# Antibody mutations against a bacterial head-tail adaptor protein

The target is a bacterial head-tail adaptor protein: MPAFSGALDLLFADPNLAQEAWHRDSEGQFTRIRIIMRRNDDVTTFGAARLVSETLRFDVRVSELPAPRPDEQILLGEETFLIQGEPIRDRERLIWTIEAAPA

The starting antibody Fv, numbered sequentially along its heavy chain (HC) and light chain (LC): VH: QVQLQESGPGLVKPSQTLSLSCTVSGGSISSGGNYWSWIRQYPGKGLEWIGYIINSGRTKYNPSLKSRITISQHTSENQFSLKLNSVTVADTAVYYCARRTYPPRPRDAREIWGQGTMVTVSS VL: QSVLTQPPSASGSPGQSVTISCTGTSSDVGELILFSWYQHHPGKAPKLIISENKYRPSGVPDRFSGSKSGNTASLTVSGLQAEDEAEYYCSSYSPSDAYVFGGGTKLTVL

Backbone model:
């Protein structure tokens, strides 16, 4: 499994694929995270290039964010988003897939 | 309707401990999602945040005052309190208590403030 | 610790727009600096009108708007009305500085 986690770390370190954001928990504590943006269709979107009026779907490493919960905040640039529903963790417990809507 | 009322002495001598209570009516201090807060306003000047307590008992204090502050909840009286140790003339202010909510959605934030109580620190 | 600087006064005529600035000294990363604005009429408690930089709590008229750029927040009151005459305070929250208030701006409606 070291090869998978090492490759994953390289993806999240790539500034063309991942971008910096902040998670704010229900008690107001900030955690710096790196996210890889996804779309609901087949078109891949780099960073936050899409207008932020829509629900976002993104990946974040479990190692950076162990316990995200519904309704916690994601701060991306000057915009605040709220986690919608339960985050989905992959079978290997390496990645959260999170949907978030504008606050 | 939730209402907050400050109470305590209006005059305190230097080096003593300032003790204030905030009585909550029309709601419960045990309700989640509330930051039971103390704020003060200097004569003719701006506001200064002192700190808060939440229903679990966890507190957060102004770093500049942290060593002198204790905020406590008193659930049976539906009150929360402020103690400020070793006061000086610089602690003369109007002291407010407030219920501040910070729900996940910032548009749902609500604040209810008490009327304030004047505390003078003088020998 | 962090200081928030506001102009001591501002003025405008009915129907105009007025912008009040609030500049801080926090060293926290900009995304972590969250500004709020309060309206304070004499004899009343302060009223929260802008939360977390730009969000209006329910019941606040949409002619009040907030924005942030770095360590500077702006409150804009458009369509100025007589009842907008009040003192306006900014405040900020950040992890390093906690909550800080500005000195207030007295808004006069001419």
């Amino acid at each position: 499994m070291p090869a998978f986690s090492g490759a994953l770390d390289l993806l999240f370190a790539d500034p063309n694929l991942a971008q910096e954001a902040w998670h704010r928990d229900s008690e107001g504590q900030f955690t710096r995270i790196r996210i890889i943006m996804r779309r609901n269709d087949d078109v891949t979107t780099f960073g936050a290039a899409r207008l932020v009026s829509e629900t976002l779907r993104f990946d974040v490493r479990v190692s950076e964010l162990p316990a995200p919960r519904p309704d916690e905040q994601i701060l991306l640039g000057e915009e605040t988003f709220l986690i919608q529903g339960e985050p989905i963790r992959d079978r290997e417990r390496l990645i959260w897939t999170i949907e978030a809507a504008p606050a | 309707q939730v209402q907050l009322q400050e109470s305590g002495p209006g005059l305190v001598k230097p080096s003593q401990t300032l003790s204030l209570s905030c009585t909550v009516s029309g709601g419960s201090i045990s309700s989640g999602g509330n930051y039971w807060s103390w704020i003060r306003q200097y004569p003719g000047k701006g506001l200064e945040w002192i700190g808060y307590i939440i229903n679990s008992g966890r507190t957060k204090y102004n770093p500049s005052l942290k060593s002198r502050i204790t905020i406590s909840q008193h659930t049976s009286e539906n009150q929360f309190s402020l103690k400020l140790n070793s006061v000086t003339v610089a602690d003369t202010a109007v002291y407010y208590c407030a219920r501040r909510t910070y729900p996940p959605r910032p548009r749902d934030a609500r604040e209810i403030w008490g009327q304030g109580t004047m505390v003078t620190v003088s020998s | 610790q962090s200081v928030l600087t506001q102009p001591p006064s501002a003025s405008g005529s009915p129907g105009q727009s007025v912008t009040i600035s609030c500049t801080g000294t926090s060293s926290d990363v900009g995304e972590l600096i969250l500004f709020s604005w309060y309206q304070h009429h004499p004899g009343k408690a302060p009223k929260l009108i802008i939360s977390e930089n730009k969000y209006r709590p329910s019941g606040v008229p949409d002619r009040f708007s907030g924005s942030k750029s770095g360590n500077t927040a702006s409150l804009t009151v458009s369509g100025l009305q007589a009842e907008d005459e009040a003192e306006y305070y900014c405040s900020s929250y950040s992890p390093s500085d906690a909550y800080v208030f500005g000195g207030g701006t007295k808004l006069t409606v001419l």

All structures here are predicted, and every binding outcome is inferred from them rather than measured.

## HC R105Y

HC Arg105, in CDR-H3, packs against target Leu82. The tyrosine mutant is classed as affinity-reducing in the prediction. It yields no reliable pose, so its contacts are unknown. A rigid ring may fit beside the leucine less well than arginine's flexible stem.

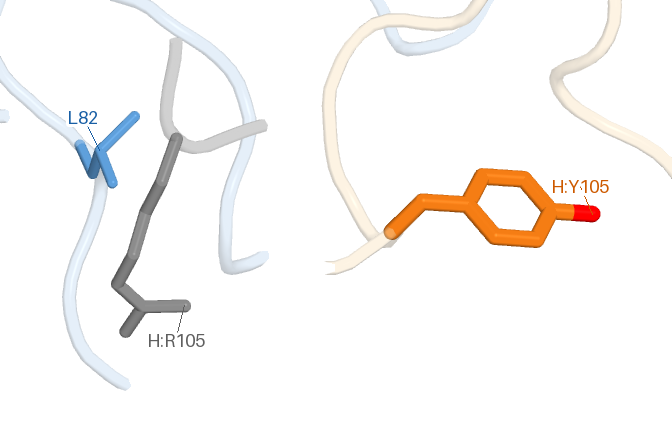
HC R105Y overlaid on the baseline pose near target Leu82, with the old side chain gray, the new one orange and target residues blue. Here and below, any dashes link polar atoms that lie close in one sampled model; only those that persist from model to model count as bonds in the text.

## HC R107L

HC Arg107, also in CDR-H3, only grazes target Ala103. With leucine here, the antibody is predicted to bind much less readily. The model cannot place it with confidence. So faint a contact does not explain the loss, and the arginine may instead support the loop's shape.

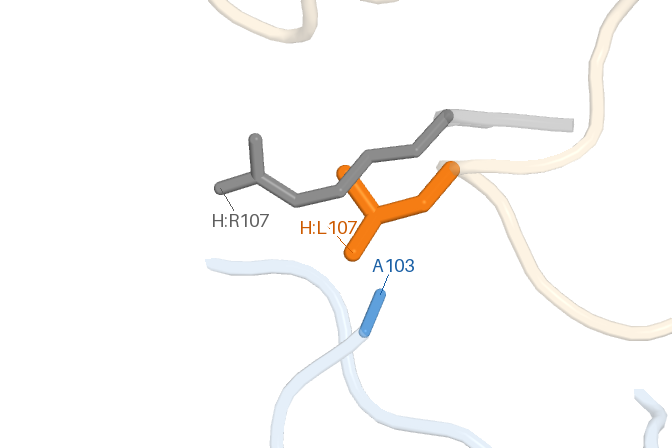
HC R107L overlaid on the baseline pose near target Ala103.

## LC L32K

LC Leu32, in CDR-L1, rests against target Trp22 and Phe30. Following the change to lysine, predicted binding is far weaker. No dependable pose emerges, plausibly because a charge is costly to bury against two aromatic rings.

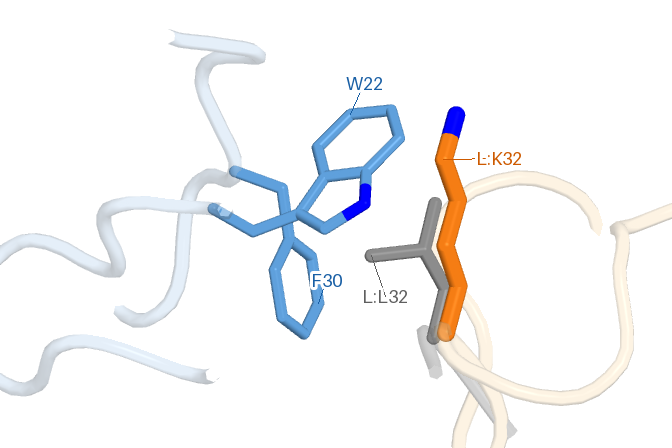
LC L32K overlaid on the baseline pose near target Trp22 and Phe30.

## LC L32R

Arginine now replaces the same leucine beside target Trp22 and Phe30. This variant shows much poorer predicted binding, again without a trustworthy pose. Although arginine can stack on aromatic rings, both results suggest that this spot prefers a nonpolar side chain to a positive one.

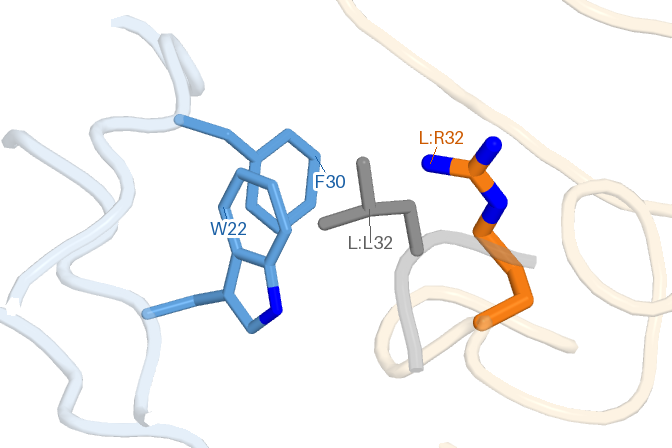
LC L32R overlaid on the baseline pose near target Trp22 and Phe30.

## LC Y55L

LC Tyr55, in CDR-L2, lies against target Ala103. Carrying leucine instead, the design is predicted to bind far worse than the baseline. Its placement is uncertain. Leucine keeps the hydrophobic character but lacks the flat ring and hydroxyl, either of which may matter.

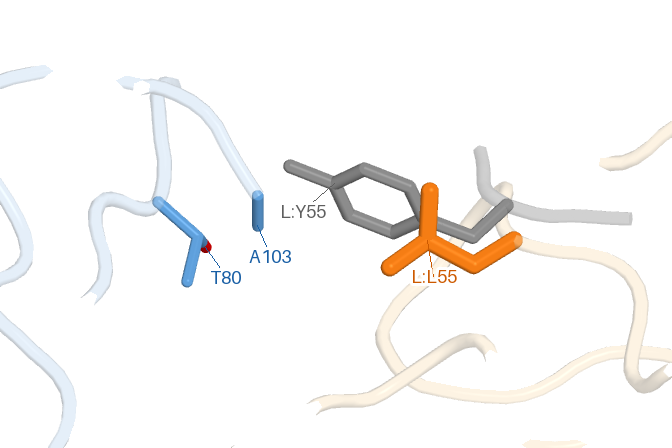
LC Y55L with target Thr80 and Ala103.

## HC P104N

HC Pro104, in CDR-H3, packs on target Asp71, and its backbone hydrogen-bonds to target Gln73. In short, the prediction for asparagine is much worse. The complex has no well-defined pose. Proline restricts the backbone, so replacing it may loosen a loop that is already shaped to fit.

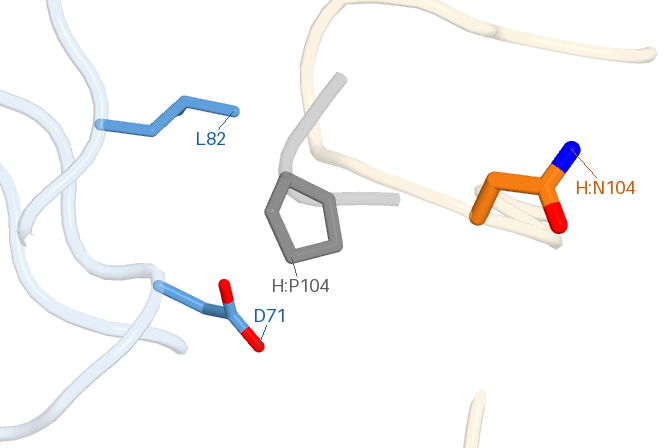
HC P104N overlaid on the baseline pose near target Asp71 and Leu82.

## HC I54S

HC Ile54, in CDR-H2, makes no consistent contact with the target. The serine mutant is classed as affinity-enhancing in the prediction and becomes the baseline.

Serine makes no steady contact either. Elsewhere, HC Tyr35 gains a hydrogen bond to the backbone of target Gly28, HC Arg58 packs on target Gln29, and HC Tyr102 on target Arg24, while LC Pro95 leaves target Phe30. The benefit looks indirect, with the smaller residue perhaps letting neighboring loops settle.

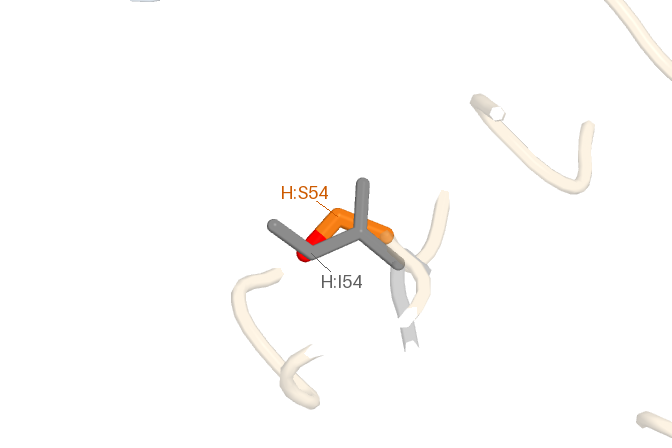
HC I54S, with the old binder overlaid on the new pose and no target residue close enough to draw.

## HC P106Y

In this baseline, HC Pro106 of CDR-H3 packs on target Thr80. With tyrosine here, the antibody is expected to bind far less readily.

The tyrosine finds no stable partner. HC Pro104 loses its backbone hydrogen bond to target Gln73 and its packing on target Leu82, and HC Arg58 loses its bond to the backbone of target Glu27. Exchanging a compact proline for a large ring probably disturbs the whole loop.

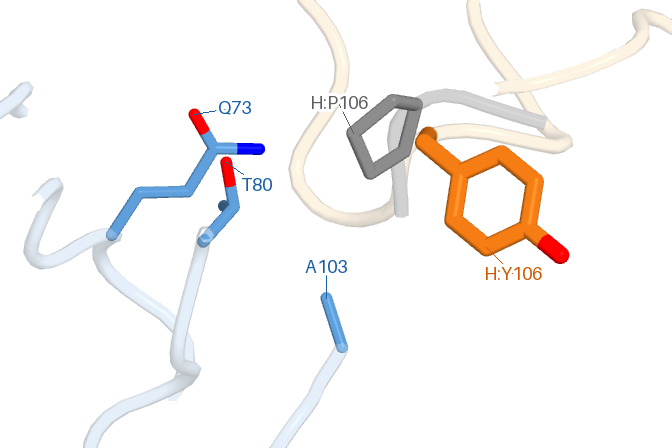
HC P106Y with target Gln73, Thr80 and Ala103.

## LC G30S

LC Gly30, in CDR-L1, hydrogen-bonds through its backbone to target Arg32. Following the change to serine, predicted binding is stronger, and the mutation joins HC I54S in the baseline.

Serine has no lasting target contact, but LC Ile33 now packs on target Trp22 and Phe30, and LC Glu52 hydrogen-bonds to target Gln73. LC Leu32 leaves target Trp22, and the contacts from HC Tyr35 to target Gly28 and HC Arg58 to target Gln29 disappear. Less flexible than glycine, serine may favor a loop shape that presents the isoleucine to both rings.

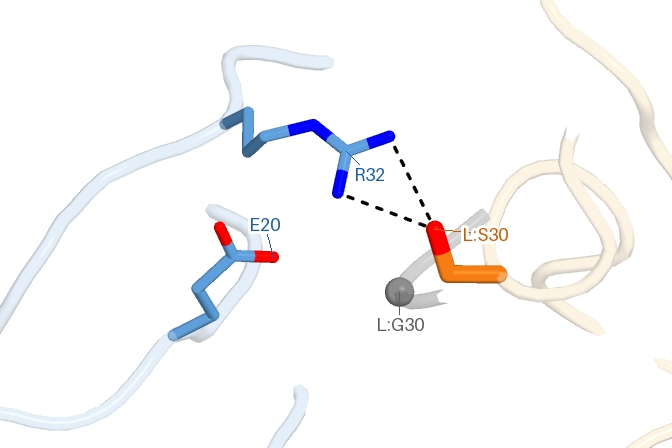
LC G30S with target Glu20 and Arg32.

## LC Y55I

LC Tyr55 now packs on target Thr80 and hydrogen-bonds to its backbone. The isoleucine variant shows far poorer predicted binding.

Isoleucine does not reliably reach the target. HC Tyr35 gains packing on target Glu27, but LC Glu52 loses its bond to target Gln73, and LC Asn53 and Lys68 lose contacts with target Glu78. As with leucine, a shorter aliphatic side chain seems unable to supply tyrosine's reach and hydrogen bonding.

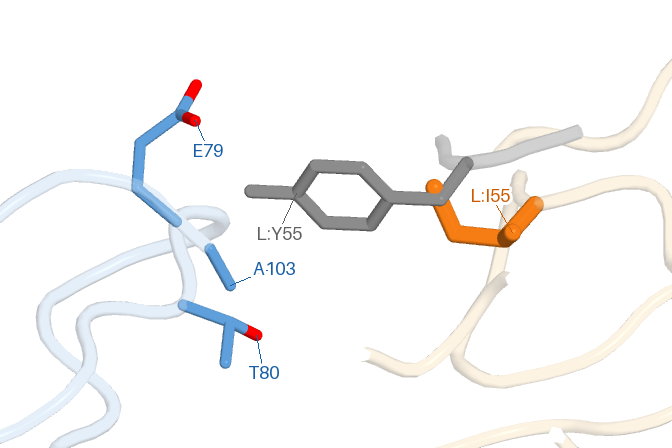
LC Y55I with target Glu79, Thr80 and Ala103.

## HC P104L

Here HC Pro104 packs on target Leu82 and makes its backbone hydrogen bond to target Gln73. Carrying leucine, the design is modelled to bind far worse than the baseline.

Leucine keeps the hydrogen bond but packs on target Asp71 instead. HC Arg58 loses its bond to the target Glu27 backbone, and LC Tyr55 its packing on target Thr80. With both polar and nonpolar replacements faring badly, proline's shape and rigidity are probably what count.

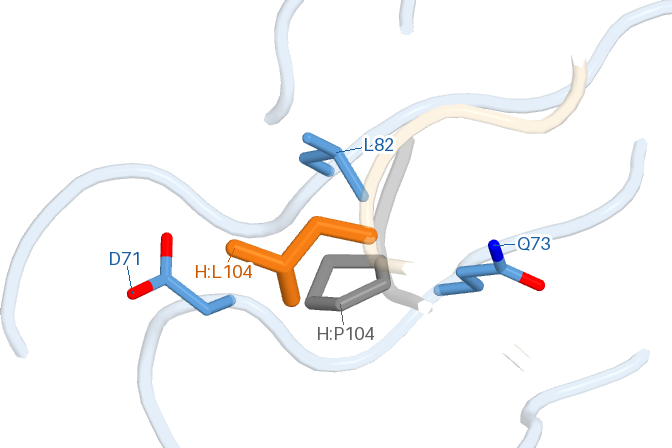
HC P104L with target Asp71, Gln73 and Leu82.

## HC R58L

HC Arg58, in CDR-H2, forms a salt bridge with target Glu27 and hydrogen-bonds to its backbone. In a word, the prediction for leucine is worse.

Leucine merely brushes target Gln29. HC Tyr35 regains its bond to target Gly28, LC Leu32 takes over from Ile33 on the aromatic pair, and LC Glu52 loses its bond to target Gln73. The likely cost is that leucine offers the acidic target loop neither a charge nor a hydrogen-bond donor.

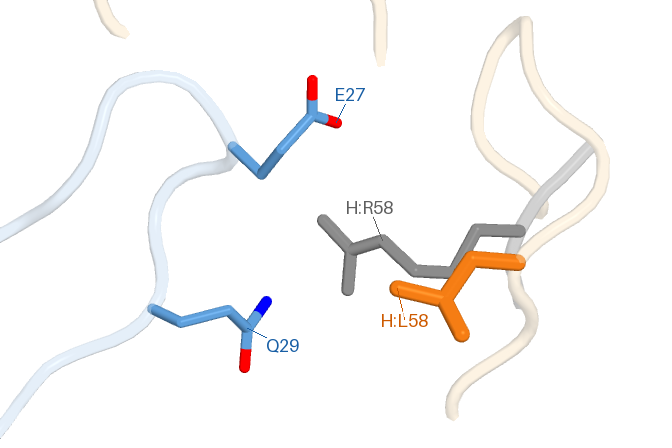
HC R58L with target Glu27 and Gln29.

## LC Y93F

LC Tyr93, in CDR-L3, packs against target Phe30. The phenylalanine mutant is classed as affinity-reducing in the prediction.

The ring contact survives, but LC Ile33 leaves target Trp22 and Phe30, and HC Arg58 loses its bond to the target Glu27 backbone. New contacts with target Gly28, Gln29 and Arg32 apparently do not compensate. The hydroxyl may help position the surrounding loops.

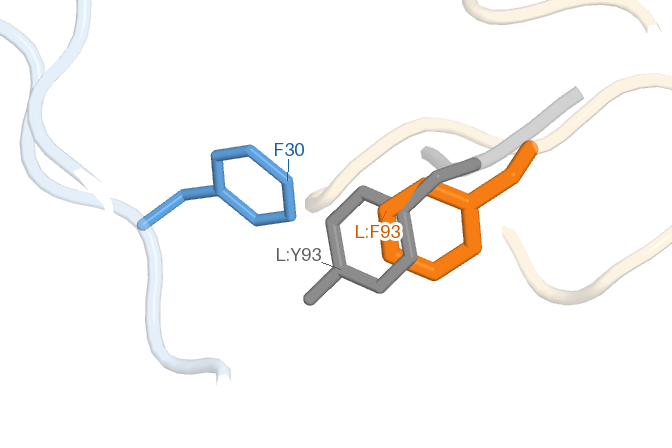
LC Y93F with target Phe30.

## LC Y93E

Glutamate now replaces the same tyrosine beside target Phe30. The antibody is predicted to bind much less readily.

Glutamate forms a salt bridge with target Arg24, and LC Pro95 picks up target Phe30. However, HC Pro106 and LC Glu52 lose contacts with target Thr80, and LC Asn53 with target Glu78. Since phenylalanine costs less, the ring seems more valuable here than a new ion pair.

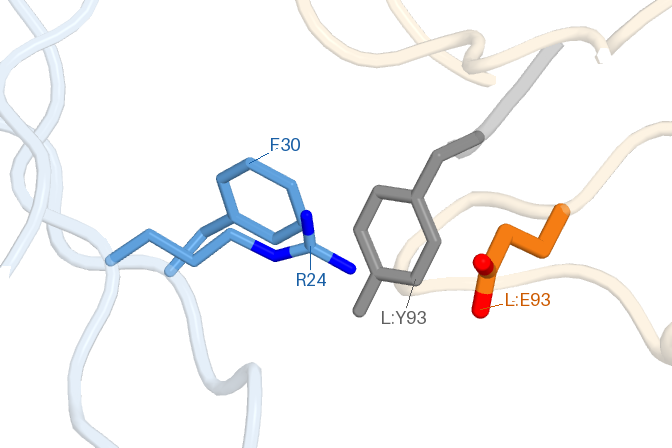
LC Y93E with target Arg24 and Phe30.

## LC E52H

LC Glu52, in CDR-L2, forms a salt bridge with target Arg24 and hydrogen-bonds to target Gln73 and Thr80. Following the change to histidine, predicted binding is about as strong as before, and the baseline keeps glutamate.

Histidine hydrogen-bonds to target Arg24 and Gln73 and packs on target Thr80. HC Pro104 gains packing on target Asp71, while HC Arg58 loses its bond to the target Glu27 backbone. Engaging the same partners may matter more than the negative charge.

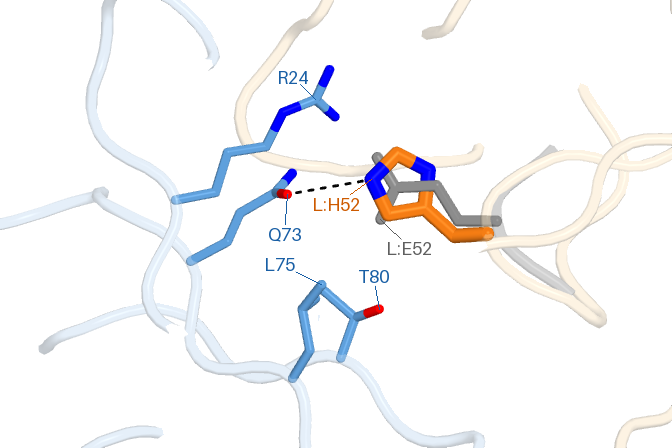
LC E52H with target Arg24, Gln73, Leu75 and Thr80.

## LC L34V

LC Leu34, in CDR-L1, packs on target Phe30 and Leu75. The valine variant shows better predicted binding and becomes the baseline.

Valine keeps only target Leu75. Hydrogen bonds appear from HC Lys60 to target Gln29, LC Tyr55 to target Glu79, and LC Tyr99 to target Arg24, though HC Arg58 loses its bond to the target Glu27 backbone. The shorter side chain may let the surfaces fit together more closely.

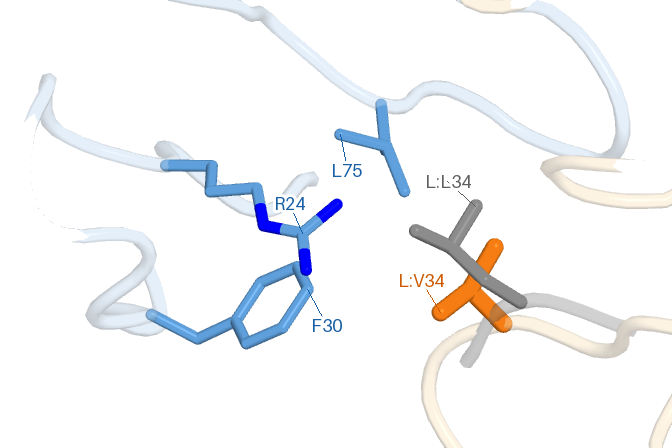
LC L34V with target Arg24, Phe30 and Leu75.

## The final design

The best design carries HC I54S, LC G30S and LC L34V. It is predicted to bind far better than the starting antibody, with a confidently modelled interface.

Its sequence: VH: QVQLQESGPGLVKPSQTLSLSCTVSGGSISSGGNYWSWIRQYPGKGLEWIGYISNSGRTKYNPSLKSRITISQHTSENQFSLKLNSVTVADTAVYYCARRTYPPRPRDAREIWGQGTMVTVSS VL: QSVLTQPPSASGSPGQSVTISCTGTSSDVSELIVFSWYQHHPGKAPKLIISENKYRPSGVPDRFSGSKSGNTASLTVSGLQAEDEAEYYCSSYSPSDAYVFGGGTKLTVL

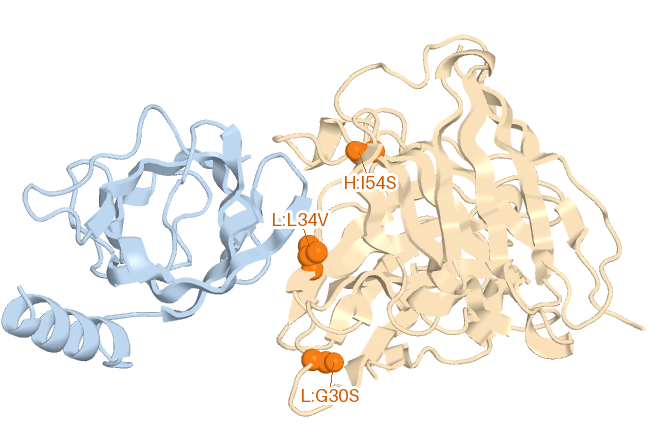
The final complex, with the target pale blue, the binder pale orange and the mutated side chains as orange spheres.

## What the target wants

The predictions favor nonpolar packing on target Trp22, Phe30 and Leu75, supplied by LC Ile33, Val34, Tyr93 and Pro95. Along target Asp71, Gln73, Thr80 and Leu82, they favor a proline-rich CDR-H3 that keeps HC Pro104 and Pro106, along with Arg105 and Arg107.

Polar partners complete the modelled interface. Target Arg24 and Gln73 accept glutamate or histidine at LC 52, while target Glu78 to Thr80 pair with LC Asn53, Lys54, Tyr55 and Lys68. Arginine is preferred to leucine at HC 58, although its salt bridge to target Glu27 is absent from the final model.

The predictions disfavor positive charge at LC 32, aliphatic replacements for LC Tyr55, and loss of the ring or hydroxyl of LC Tyr93. They favor small residues at HC 54 and LC 34 and serine at LC 30, all of which appear to work by improving their neighbors' contacts.